Researcher: The target is a chondroitinase-B domain-containing protein from Methanococcoides sp. NM1, possibly just one domain of it: MLFTAGIGLASATDYYVSPNGNNANNGLSVSNSWATPSYAAKQVLPGDTIYLMDGTWYNEHIVPARSGTVASPITIKAYNGMPKLDGDDYSSTGGIAINLRGYDHWNVDGLSFEDYATGVYMRNTNGCNV

The starting binder is an antibody Fv: VH: EVQLVESGGGLVQPGGSLRLSCAASGFTSRRKAFHWVRQAPGKGLEWVASINTKRGNTYYADSVKGRFTISADTSKNTAYLQMNSLRAEDTAVYYCARFEPIGGQPTEYWGQGTLVTVSS VL: DIQMTQSPSSLSASVGDRVTITCRASQSIEFNLAWYQQKPGKAPKLLIYSADILASGVPSRFSGSRSGTDFTLTISSLQPEDFATYYCQQDYSIPATFGQGTKVEIK

Backbone model:
């Protein structure tokens, strides 16, 4: 039988993001880290974790592509230090660093925010934790 | 009271220079960016330049790159727009704007504008 | 550069009408879209940021929505003080660009 009706619950993946990374990398180790949290947020599936290395990203606008689930939330969190998202005060409206609007079951942990109107925005969401 | 007051507009010949000022007062936020937006007579809004005074980063519209320089004096809470090599198409009202969150809600402030006329 | 195509360029409406103005981005800007109101001789005033969040003090008859790269400002029941020119602006990437404006006039 070549078909498998698998559930993705057993394949939760850890991804790594560094300001010195490259989005062409596979993201699966610190040495092959992605460059931007916004790229990582578009790639992850339910149960995955995005680790942010210590450092600062400027003018990031992080929007998920998918919700997590109750059993398999998606997490974005510090790997070490206190990773910072800095809006660079560019946006005249103040901007939103992490916009979870309409996305369920995301966890955000151990990040700092500067020069955004809103660090993490949650509206029409269920089961999201900051 | 929060205020932004632009000054330095006037009539200038093509190829000339002007320096605009934007004096800020009454802000309680540590947000330091200043923005310049212009509006040619009968036309729409055009973003011109921005400065993050904390990092010193500057940003320019393509239409003014190489000719305009934004700067700030944080001790005076004032931004400047040095406009060189002025052209007729630079004729506009120049607004200064700043953004200050109040209670986690964005609040923006605009000055009254200062008119720059570039003509022979 | 990201182009913002705003339509219509003008419209005539009566008090109490529902008014809809659209703005289309030439590429993805996520939710980074603001709406401004400007009256003659005055600086612009922020109405909506992040596509659909009302700025402080803005009446609830104003609303915003997003569908992909298409953004809509709606005034559910036009009031006399709403006759003005409206602009969208993206602040996703440099340069921050405005739509050309929509003048809302009394019929």
């Amino acid at each position: 039988m070549l078909f498998t009706a698998g559930i993705g619950l057993a394949s939760a993946t850890d991804y790594y993001v560094s300001p010195n990374g490259n989005n062409a990398n596979n993201g699966l180790s610190v040495s092959n880290s992605w460059a931007t949290p916004s790229y990582a947020a578009k790639q992850v599936l339910p149960g995955d974790t995005i680790y942010l290395m210590d450092g600062t990203w400027y003018n990031e606008h992080i929007v998920p592509a998918r919700s997590g689930t109750v059993a398999s939330p998606i997490t974005i969190k510090a790997y070490n230090g206190m990773p910072k998202l800095d809006g660079d005060d560019y946006s005249s409206t103040g901007g939103i660093a992490i916009n979870l609007r309409g996305y369920d079951h995301w966890n955000v942990d151990g990040l700092s925010f500067e020069d955004y109107a809103t660090g993490v925005y949650m509206r029409n969401t269920n089961g999201c934790n900051v | 009271e929060v205020q932004l007051v632009e000054s330095g507009g006037g009539l200038v010949q093509p190829g000339g220079s002007l320096r605009l000022s934007c004096a800020a007062s009454g802000f309680t936020s540590r947000r330091k960016a200043f923005h310049w937006v212009r509006q040619a007579p009968g036309k729409g809004l055009e973003w011109v330049a921005s400065i993050n005074t904390k990092r010193g980063n500057t940003y320019y519209a393509d239409s003014v790159k190489g000719r305009f320089t934004i700067s700030a004096d944080t001790s005076k809470n004032t931004a400047y727009l040095q406009m060189n090599s002025l052209r007729a198409e630079d004729t506009a009202v120049y607004y200064c704007a700043r953004f200050e969150p109040i209670g986690g809600q964005p609040t923006e402030y605009w000055g009254q504008g200062t008119l720059v006329t570039v003509s022979s | 550069d990201i182009q913002m195509t705003q339509s219509p360029s003008s419209l005539s409406a009566s008090v109490g009408d529902r008014v809809t103005i659209t703005c289309r981005a030439s590429q993805s800007i996520e939710f980074n879209l603001a709406w401004y109101q400007q009256k003659p001789g005055k600086a612009p005033k922020l109405l909506i940021y992040s596509a659909d969040i009302l700025a402080s003090g803005v009446p609830s008859r104003f609303s915003g929505s997003r569908s992909g790269t298409d953004f809509t400002l709606t005034i559910s029941s036009l009031q006399p003080e709403d006759f003005a020119t409206y602009y969208c602006q993206q602040d996703y990437s440099i340069p921050a660009t405005f739509g050309q404006g929509t003048k809302v006039e009394i019929k």

Where do they meet?

Modeller: Mostly at the target's loops. Its stretch from Asp88 to Ile96 contacts both antibody chains. The heavy chain faces acidic target residues, including Asp88, Asp89, Glu114 and Asp115, while the light chain reaches the target's basic Lys42 and Arg101. Numbering is sequential along each chain. All structures and binding effects here are predictions, not measurements, and may be mistaken.

Researcher: What do light-chain Tyr49Trp and Asp52Glu do?

Modeller: The design is predicted to bind better and becomes the template, the basis for further changes. Framework Tyr49 touches only target Thr93, whereas the larger tryptophan also covers Gly95, Ile96 and Ala117. Glu52, in CDR-L2, keeps the salt bridge to target Arg101. Broader packing may explain the gain, though the changes aren't separated.

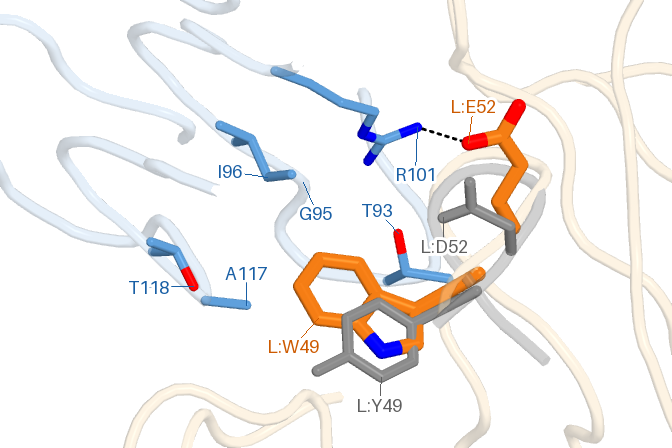
Light-chain Tyr49Trp and Asp52Glu, old side chains gray and new orange, with target Thr93, Ile96 and Arg101 in blue. In every panel, a dashed line is a polar contact in that particular model; the description keeps to bonds found in a majority of the models.

Researcher: And heavy-chain Arg55Tyr with light-chain Ile53Pro?

Modeller: Predicted affinity is far lower. In the template, Arg55 pairs with target Asp88 and rests against Tyr58, while Ile53 touches target Tyr121. The variant has no reliable placement, so lost charge and a proline-constrained CDR-L2 are only possible causes.

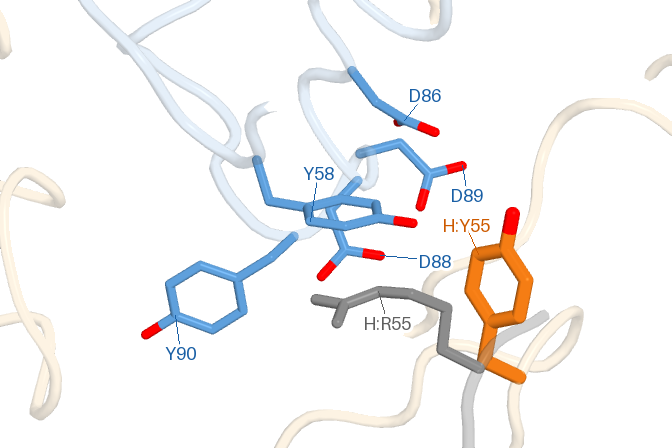
Heavy-chain Arg55Tyr beside target Tyr58 and Asp88.

Researcher: What about heavy-chain Asn52Leu and light-chain Ile94Leu?

Modeller: They are predicted to strengthen binding, and both enter the template. In CDR-H2, Leu52 packs against target Asp88 where asparagine makes a hydrogen bond. Leu94, like isoleucine, lies against target Tyr90. These contacts don't clearly explain the improvement.

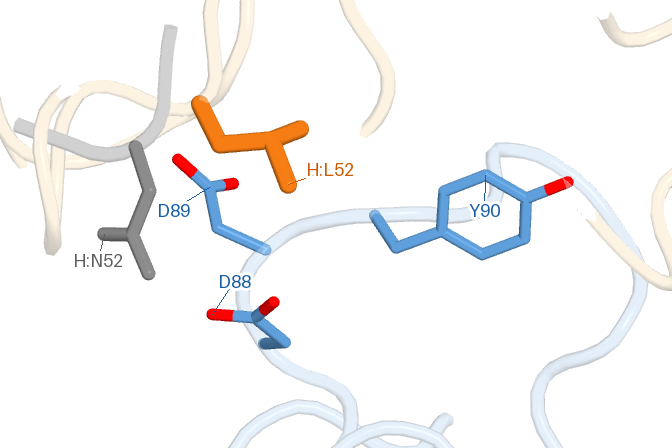
Heavy-chain Asn52Leu with target Asp88, Asp89 and Tyr90.

Researcher: How do heavy-chain Glu100Gln and Pro101Ile fare in CDR-H3?

Modeller: Predicted affinity is about the same, so the template stays. Neither residue at 100 holds a steady target contact. Ile101 keeps proline's contact with target Ala117 but gives up Asp115 and Tyr116, while light-chain Ser93 picks up target Tyr90.

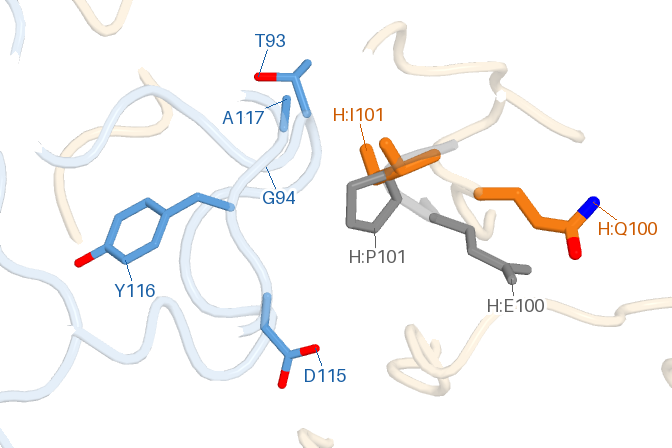
Heavy-chain Pro101Ile and Glu100Gln near target Asp115, Tyr116 and Ala117.

Researcher: Suppose we combine heavy-chain Arg55Lys and Pro101Arg with light-chain Asp91Asn and Leu94Glu?

Modeller: That design is predicted to bind far worse, and its position on the target is uncertain. It alters several template contacts: Arg55 with target Asp88, Pro101 with target Asp115 through Ala117, Asp91 with target Ser91 and Thr93, and Leu94 with target Tyr90. No single change can be blamed.

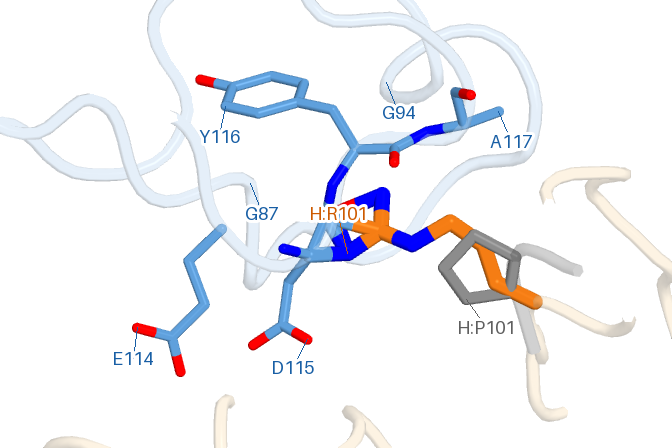
Heavy-chain Pro101Arg near target Glu114, Asp115 and Tyr116.

Researcher: And heavy-chain Lys54Tyr with light-chain Ser50Phe, Tyr92His and Ser93Arg?

Modeller: They are predicted to destabilize the complex greatly. Lys54, in CDR-H2, forms salt bridges with target Asp86, Glu114 and Asp115; tyrosine instead meets target Tyr58 and Asp88. Phe50 gains packing against target Ile96 and Tyr121, but His92 loses target His61, and Arg93 finds no steady partner. The binder also shifts. Removing a positive charge from an acidic cluster plausibly contributes.

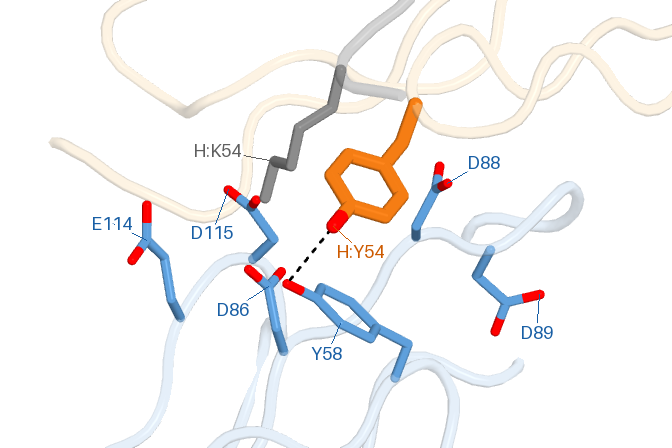
Heavy-chain Lys54Tyr among target Tyr58, Asp86, Glu114 and Asp115.

Researcher: What happens with heavy-chain Lys54Asn and Phe99Val?

Modeller: Predicted affinity is much lower. Neutral Asn54 only grazes target Asp115, and the lysine's salt bridges disappear. Val99, in CDR-H3, keeps phenylalanine's contact with target Ser92 and adds Thr93, so the missing lysine seems the likelier cause.

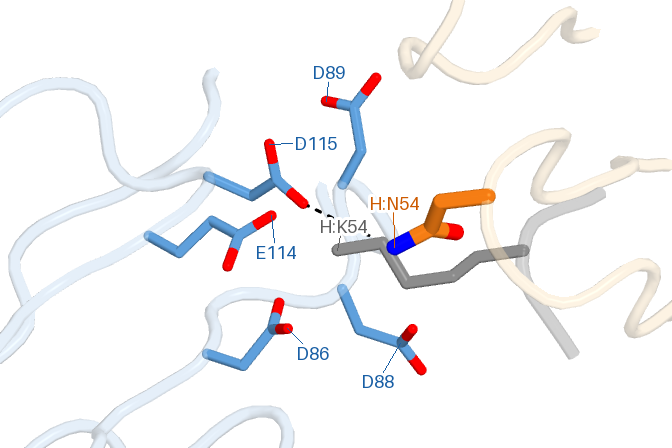
Heavy-chain Lys54Asn with target Asp86, Glu114 and Asp115.

Researcher: What about heavy-chain Phe99Val, Pro101Ile and Pro106Lys, plus light-chain Glu30Asp?

Modeller: This design is predicted to bind better and becomes the template. Pro106, in CDR-H3, rests against target Thr93 and Ala117, whereas lysine hydrogen-bonds to the backbone of target Ser91, Ser92 and Gly94. An ammonium group suits a loop's exposed carbonyl oxygens. Val99 and Ile101 both reach target Asp89, which gains a salt bridge from heavy-chain Lys32. Light-chain Asp30 preserves the pairing with target Lys42. Credit belongs to the set, though Val99's presence here further implicates Lys54Asn in the previous design.

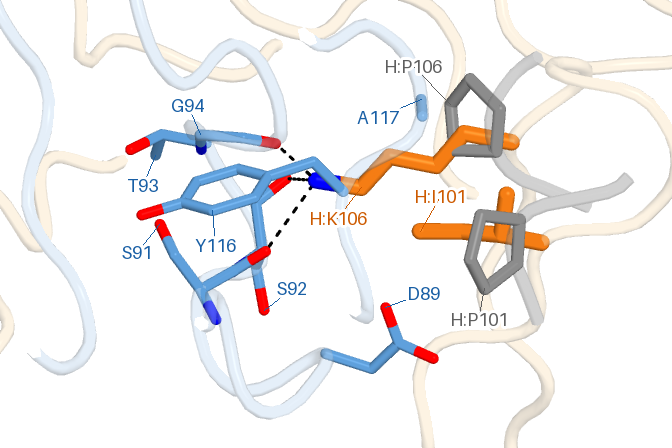
Heavy-chain Pro106Lys and Pro101Ile with target Asp89, Ser91, Ser92 and Gly94.

Researcher: And light-chain Trp49Tyr with Ile53Leu?

Modeller: Predicted binding is essentially unchanged, and the template stays. Tryptophan spans target Thr93 through Ile96 and Ala117; tyrosine keeps just Gly95 and Ala117. However, Leu53 retains target Tyr121 and, along with light-chain Ser50, picks up target Ile96. Neighbours may be compensating for the smaller ring.

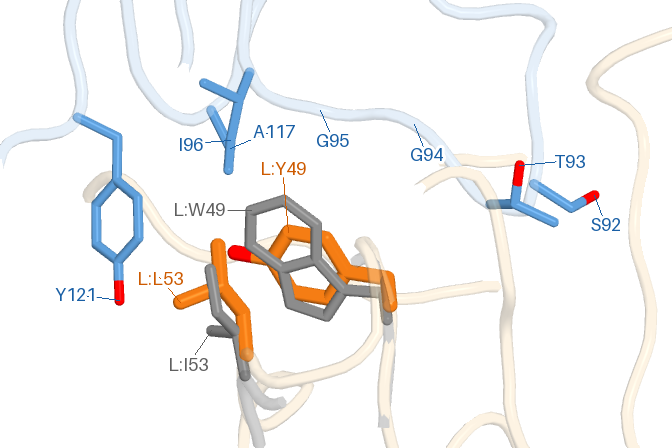
Light-chain Trp49Tyr and Ile53Leu near target Gly95, Ile96 and Tyr121.

Researcher: How about heavy-chain Leu52Val and light-chain Tyr92Trp?

Modeller: They are predicted to weaken binding sharply. Valine touches target Asp88 and Tyr90 just as leucine does. Trp92 brushes target His61, where the template's tyrosine has no steady contact. Light-chain Phe31 loses target Val63 and Asn99, but the contacts don't readily account for so large a drop.

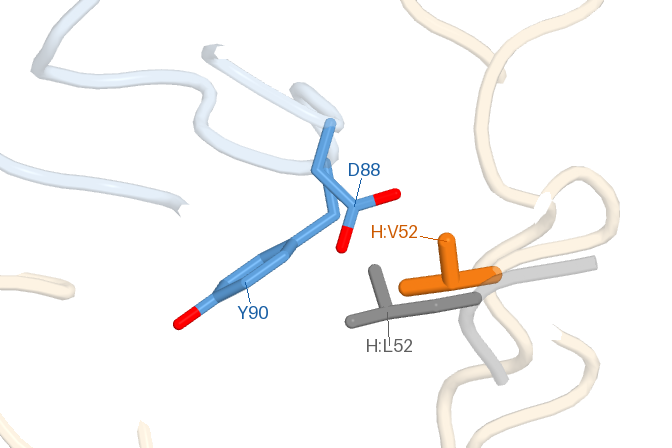
Heavy-chain Leu52Val beside target Asp88 and Tyr90.

Researcher: What follows from heavy-chain Lys32Leu, Ile101Ala and Lys106Tyr with light-chain Ser50Tyr?

Modeller: Predicted affinity is far lower, with no dependable structure to inspect. The changes remove the charge Lys32 offers target Asp89 and Asp115, and the ammonium group Lys106 offers the target backbone. They also shorten Ile101 and add bulk at Ser50, whose backbone bonds to target Thr93. Any of these could matter.

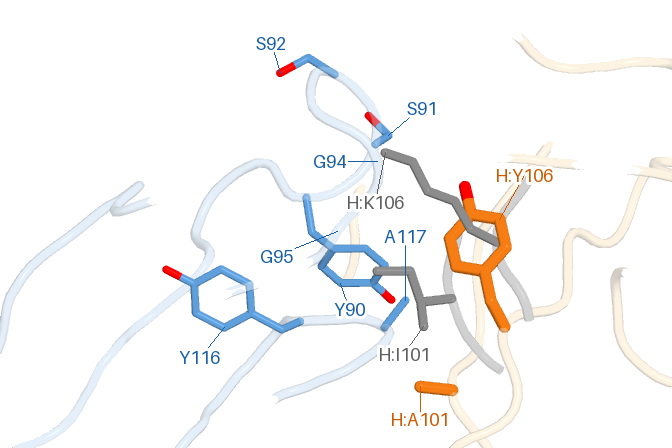
Heavy-chain Lys106Tyr and Ile101Ala near target Ser91, Ser92 and Ala117.

Researcher: What if heavy-chain Lys106Pro and light-chain Trp49Tyr restore those starting residues?

Modeller: The design is predicted to bind much worse. Proline touches target Ala117 but cannot donate the lysine's hydrogen bonds, and Tyr49 retains only target Thr93. Since Trp49Tyr is tolerated alongside Ile53Leu, losing Lys106 is the stronger suspect.

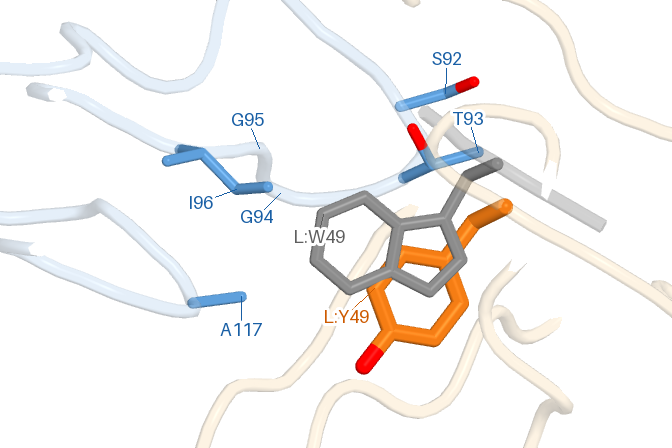
Light-chain Trp49Tyr with target Thr93, Gly95, Ile96 and Ala117.

Researcher: And heavy-chain Arg55Leu with Lys106Asn?

Modeller: Together they are predicted to destabilize the complex severely. Leu55 still lies against target Tyr58 but cannot form the salt bridge to Asp88. The shorter Asn106 bonds to the target backbone only at Ser92, and heavy-chain Lys32 loses target Asp89. Both reach and positive charge appear useful here.

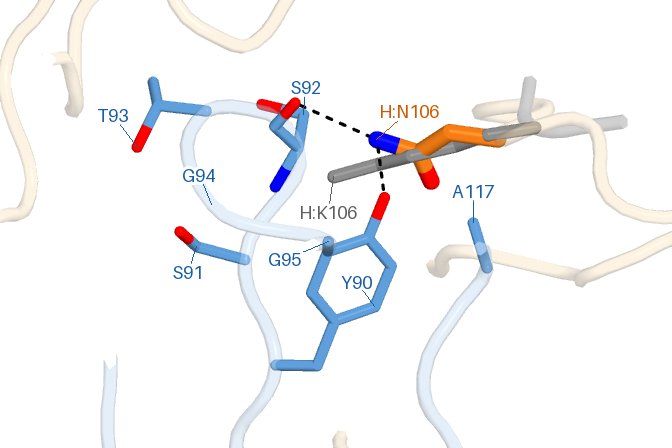
Heavy-chain Lys106Asn beside target Ser91, Ser92 and Gly94.

Researcher: What do heavy-chain Glu108Leu and light-chain Trp49Tyr give?

Modeller: Lower predicted affinity. Glu108, in CDR-H3, hydrogen-bonds to target Ser92, which the nonpolar leucine merely skims. Tyr49 makes only glancing contact with the loop that tryptophan covers. The lost hydrogen bond may matter, as may looser packing without light-chain Leu53.

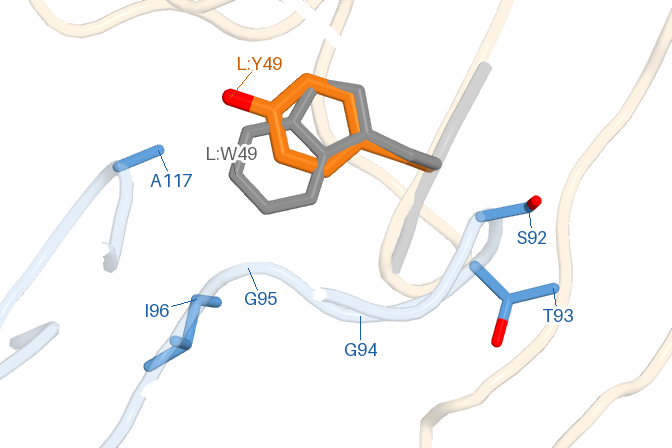
Light-chain Trp49Tyr near target Ser92, Thr93, Gly94 and Ala117.

Researcher: How about reverting with heavy-chain Val99Phe and Ile101Pro?

Modeller: That is predicted to weaken binding. Both positions leave target Asp89: phenylalanine meets target Ser91 and Ser92, and proline meets target Tyr116 and Ala117. Heavy-chain Lys32 also loses its salt bridge to Asp89. With Lys106 still present, this suggests Val99 and Ile101 jointly make their own contribution.

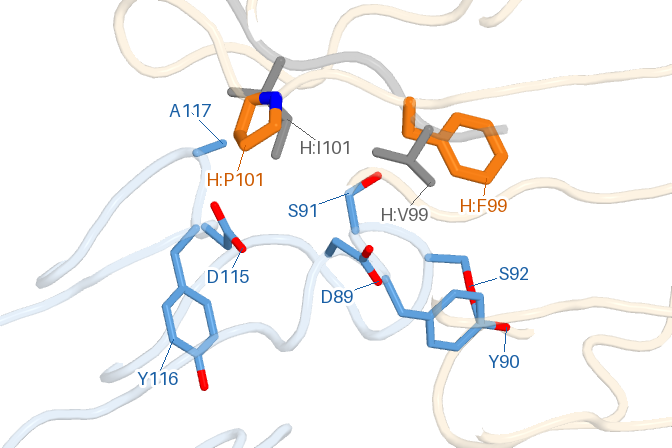
Heavy-chain Ile101Pro and Val99Phe with target Asp89, Ser92 and Ala117.

Researcher: And heavy-chain Lys106Ile with light-chain Phe31Tyr?

Modeller: The design is predicted to bind far worse. Ile106 trades the backbone hydrogen bonds for contact with target Ala117. In CDR-L1, Tyr31 hydrogen-bonds to target Arg101, replacing phenylalanine's packing across Val63, Asn99 and Arg101. Heavy-chain Lys32 and Arg55 lose salt bridges too. Every replacement of Lys106 comes with a large predicted loss, although always alongside other changes.

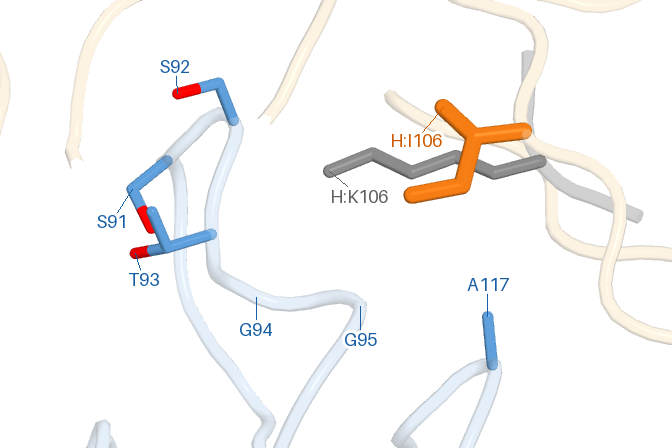
Heavy-chain Lys106Ile near target Ser92, Gly94 and Ala117.

Researcher: What about heavy-chain Ala33Met with light-chain Trp49Val, Glu52Gln and Asp91His?

Modeller: Predicted affinity is much lower, and no trustworthy arrangement emerges. In the template, Ala33 touches target Tyr90, Trp49 covers the central loop, Glu52 pairs with target Arg101 and Arg123, and Asp91 hydrogen-bonds to target Ser91 through Thr93. Crowding, reduced packing and lost charge are all possible explanations.

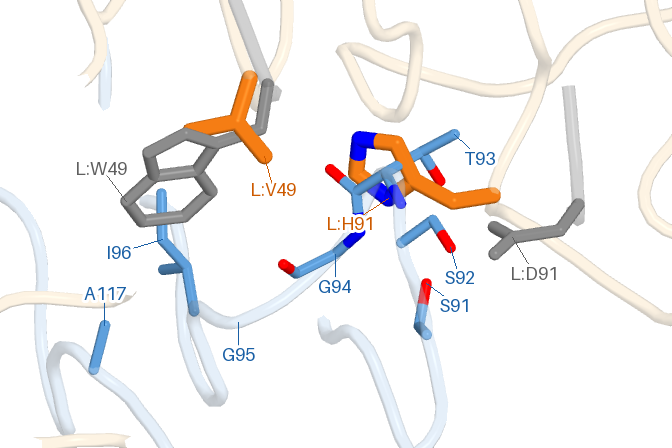
Light-chain Asp91His and Trp49Val, overlaid on the template's pose, with target Ser91, Thr93 and Ile96.

Researcher: Which design comes out best overall?

Modeller: The template carrying heavy-chain Asn52Leu, Phe99Val, Pro101Ile and Pro106Lys, with light-chain Glu30Asp, Tyr49Trp, Asp52Glu and Ile94Leu. Its interface is modelled with confidence, and it is predicted to bind far better than the start: VH: EVQLVESGGGLVQPGGSLRLSCAASGFTSRRKAFHWVRQAPGKGLEWVASILTKRGNTYYADSVKGRFTISADTSKNTAYLQMNSLRAEDTAVYYCARVEIIGGQKTEYWGQGTLVTVSS VL: DIQMTQSPSSLSASVGDRVTITCRASQSIDFNLAWYQQKPGKAPKLLIWSAEILASGVPSRFSGSRSGTDFTLTISSLQPEDFATYYCQQDYSLPATFGQGTKVEIK

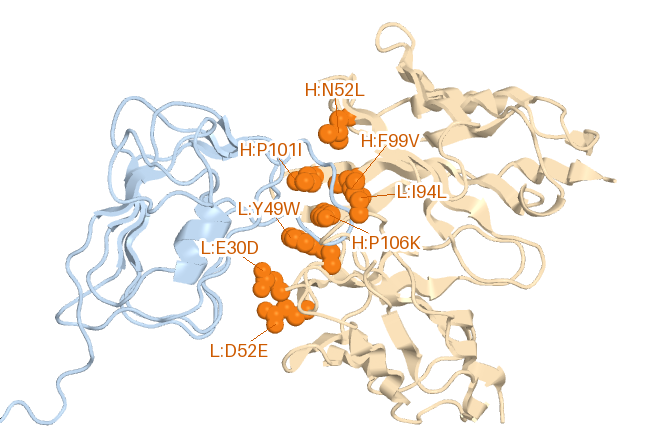
The whole final complex, target pale blue and binder pale orange, with side chains that differ from the start as orange spheres.

Researcher: So what does this target want from a binder?

Modeller: The predictions favor matching charges on both sides of the site. Positive heavy-chain Lys32, Lys54 and Arg55 face the target's acidic patch, while negative light-chain Asp30 meets target Lys42, and light-chain Glu52 meets target Arg101 and Arg123.

For the target loop from Ser91 to Gly94, they favor hydrogen bonds: a long, positive donor at heavy-chain 106, and carboxylates at heavy-chain 108 and light-chain 91. Around these, they favor aliphatic packing from heavy-chain Leu52, Val99 and Ile101 against target Asp88 through Tyr90, and aromatic cover from light-chain Phe31 and Trp49, though Tyr49 with Leu53 does comparably.

They disfavor neutralizing the heavy chain's positive residues, replacing the loop's hydrogen-bonding partners with hydrophobic side chains, and returning heavy-chain 99 and 101 to phenylalanine and proline. Because every design combines changes, these patterns are better supported than any claim about one residue.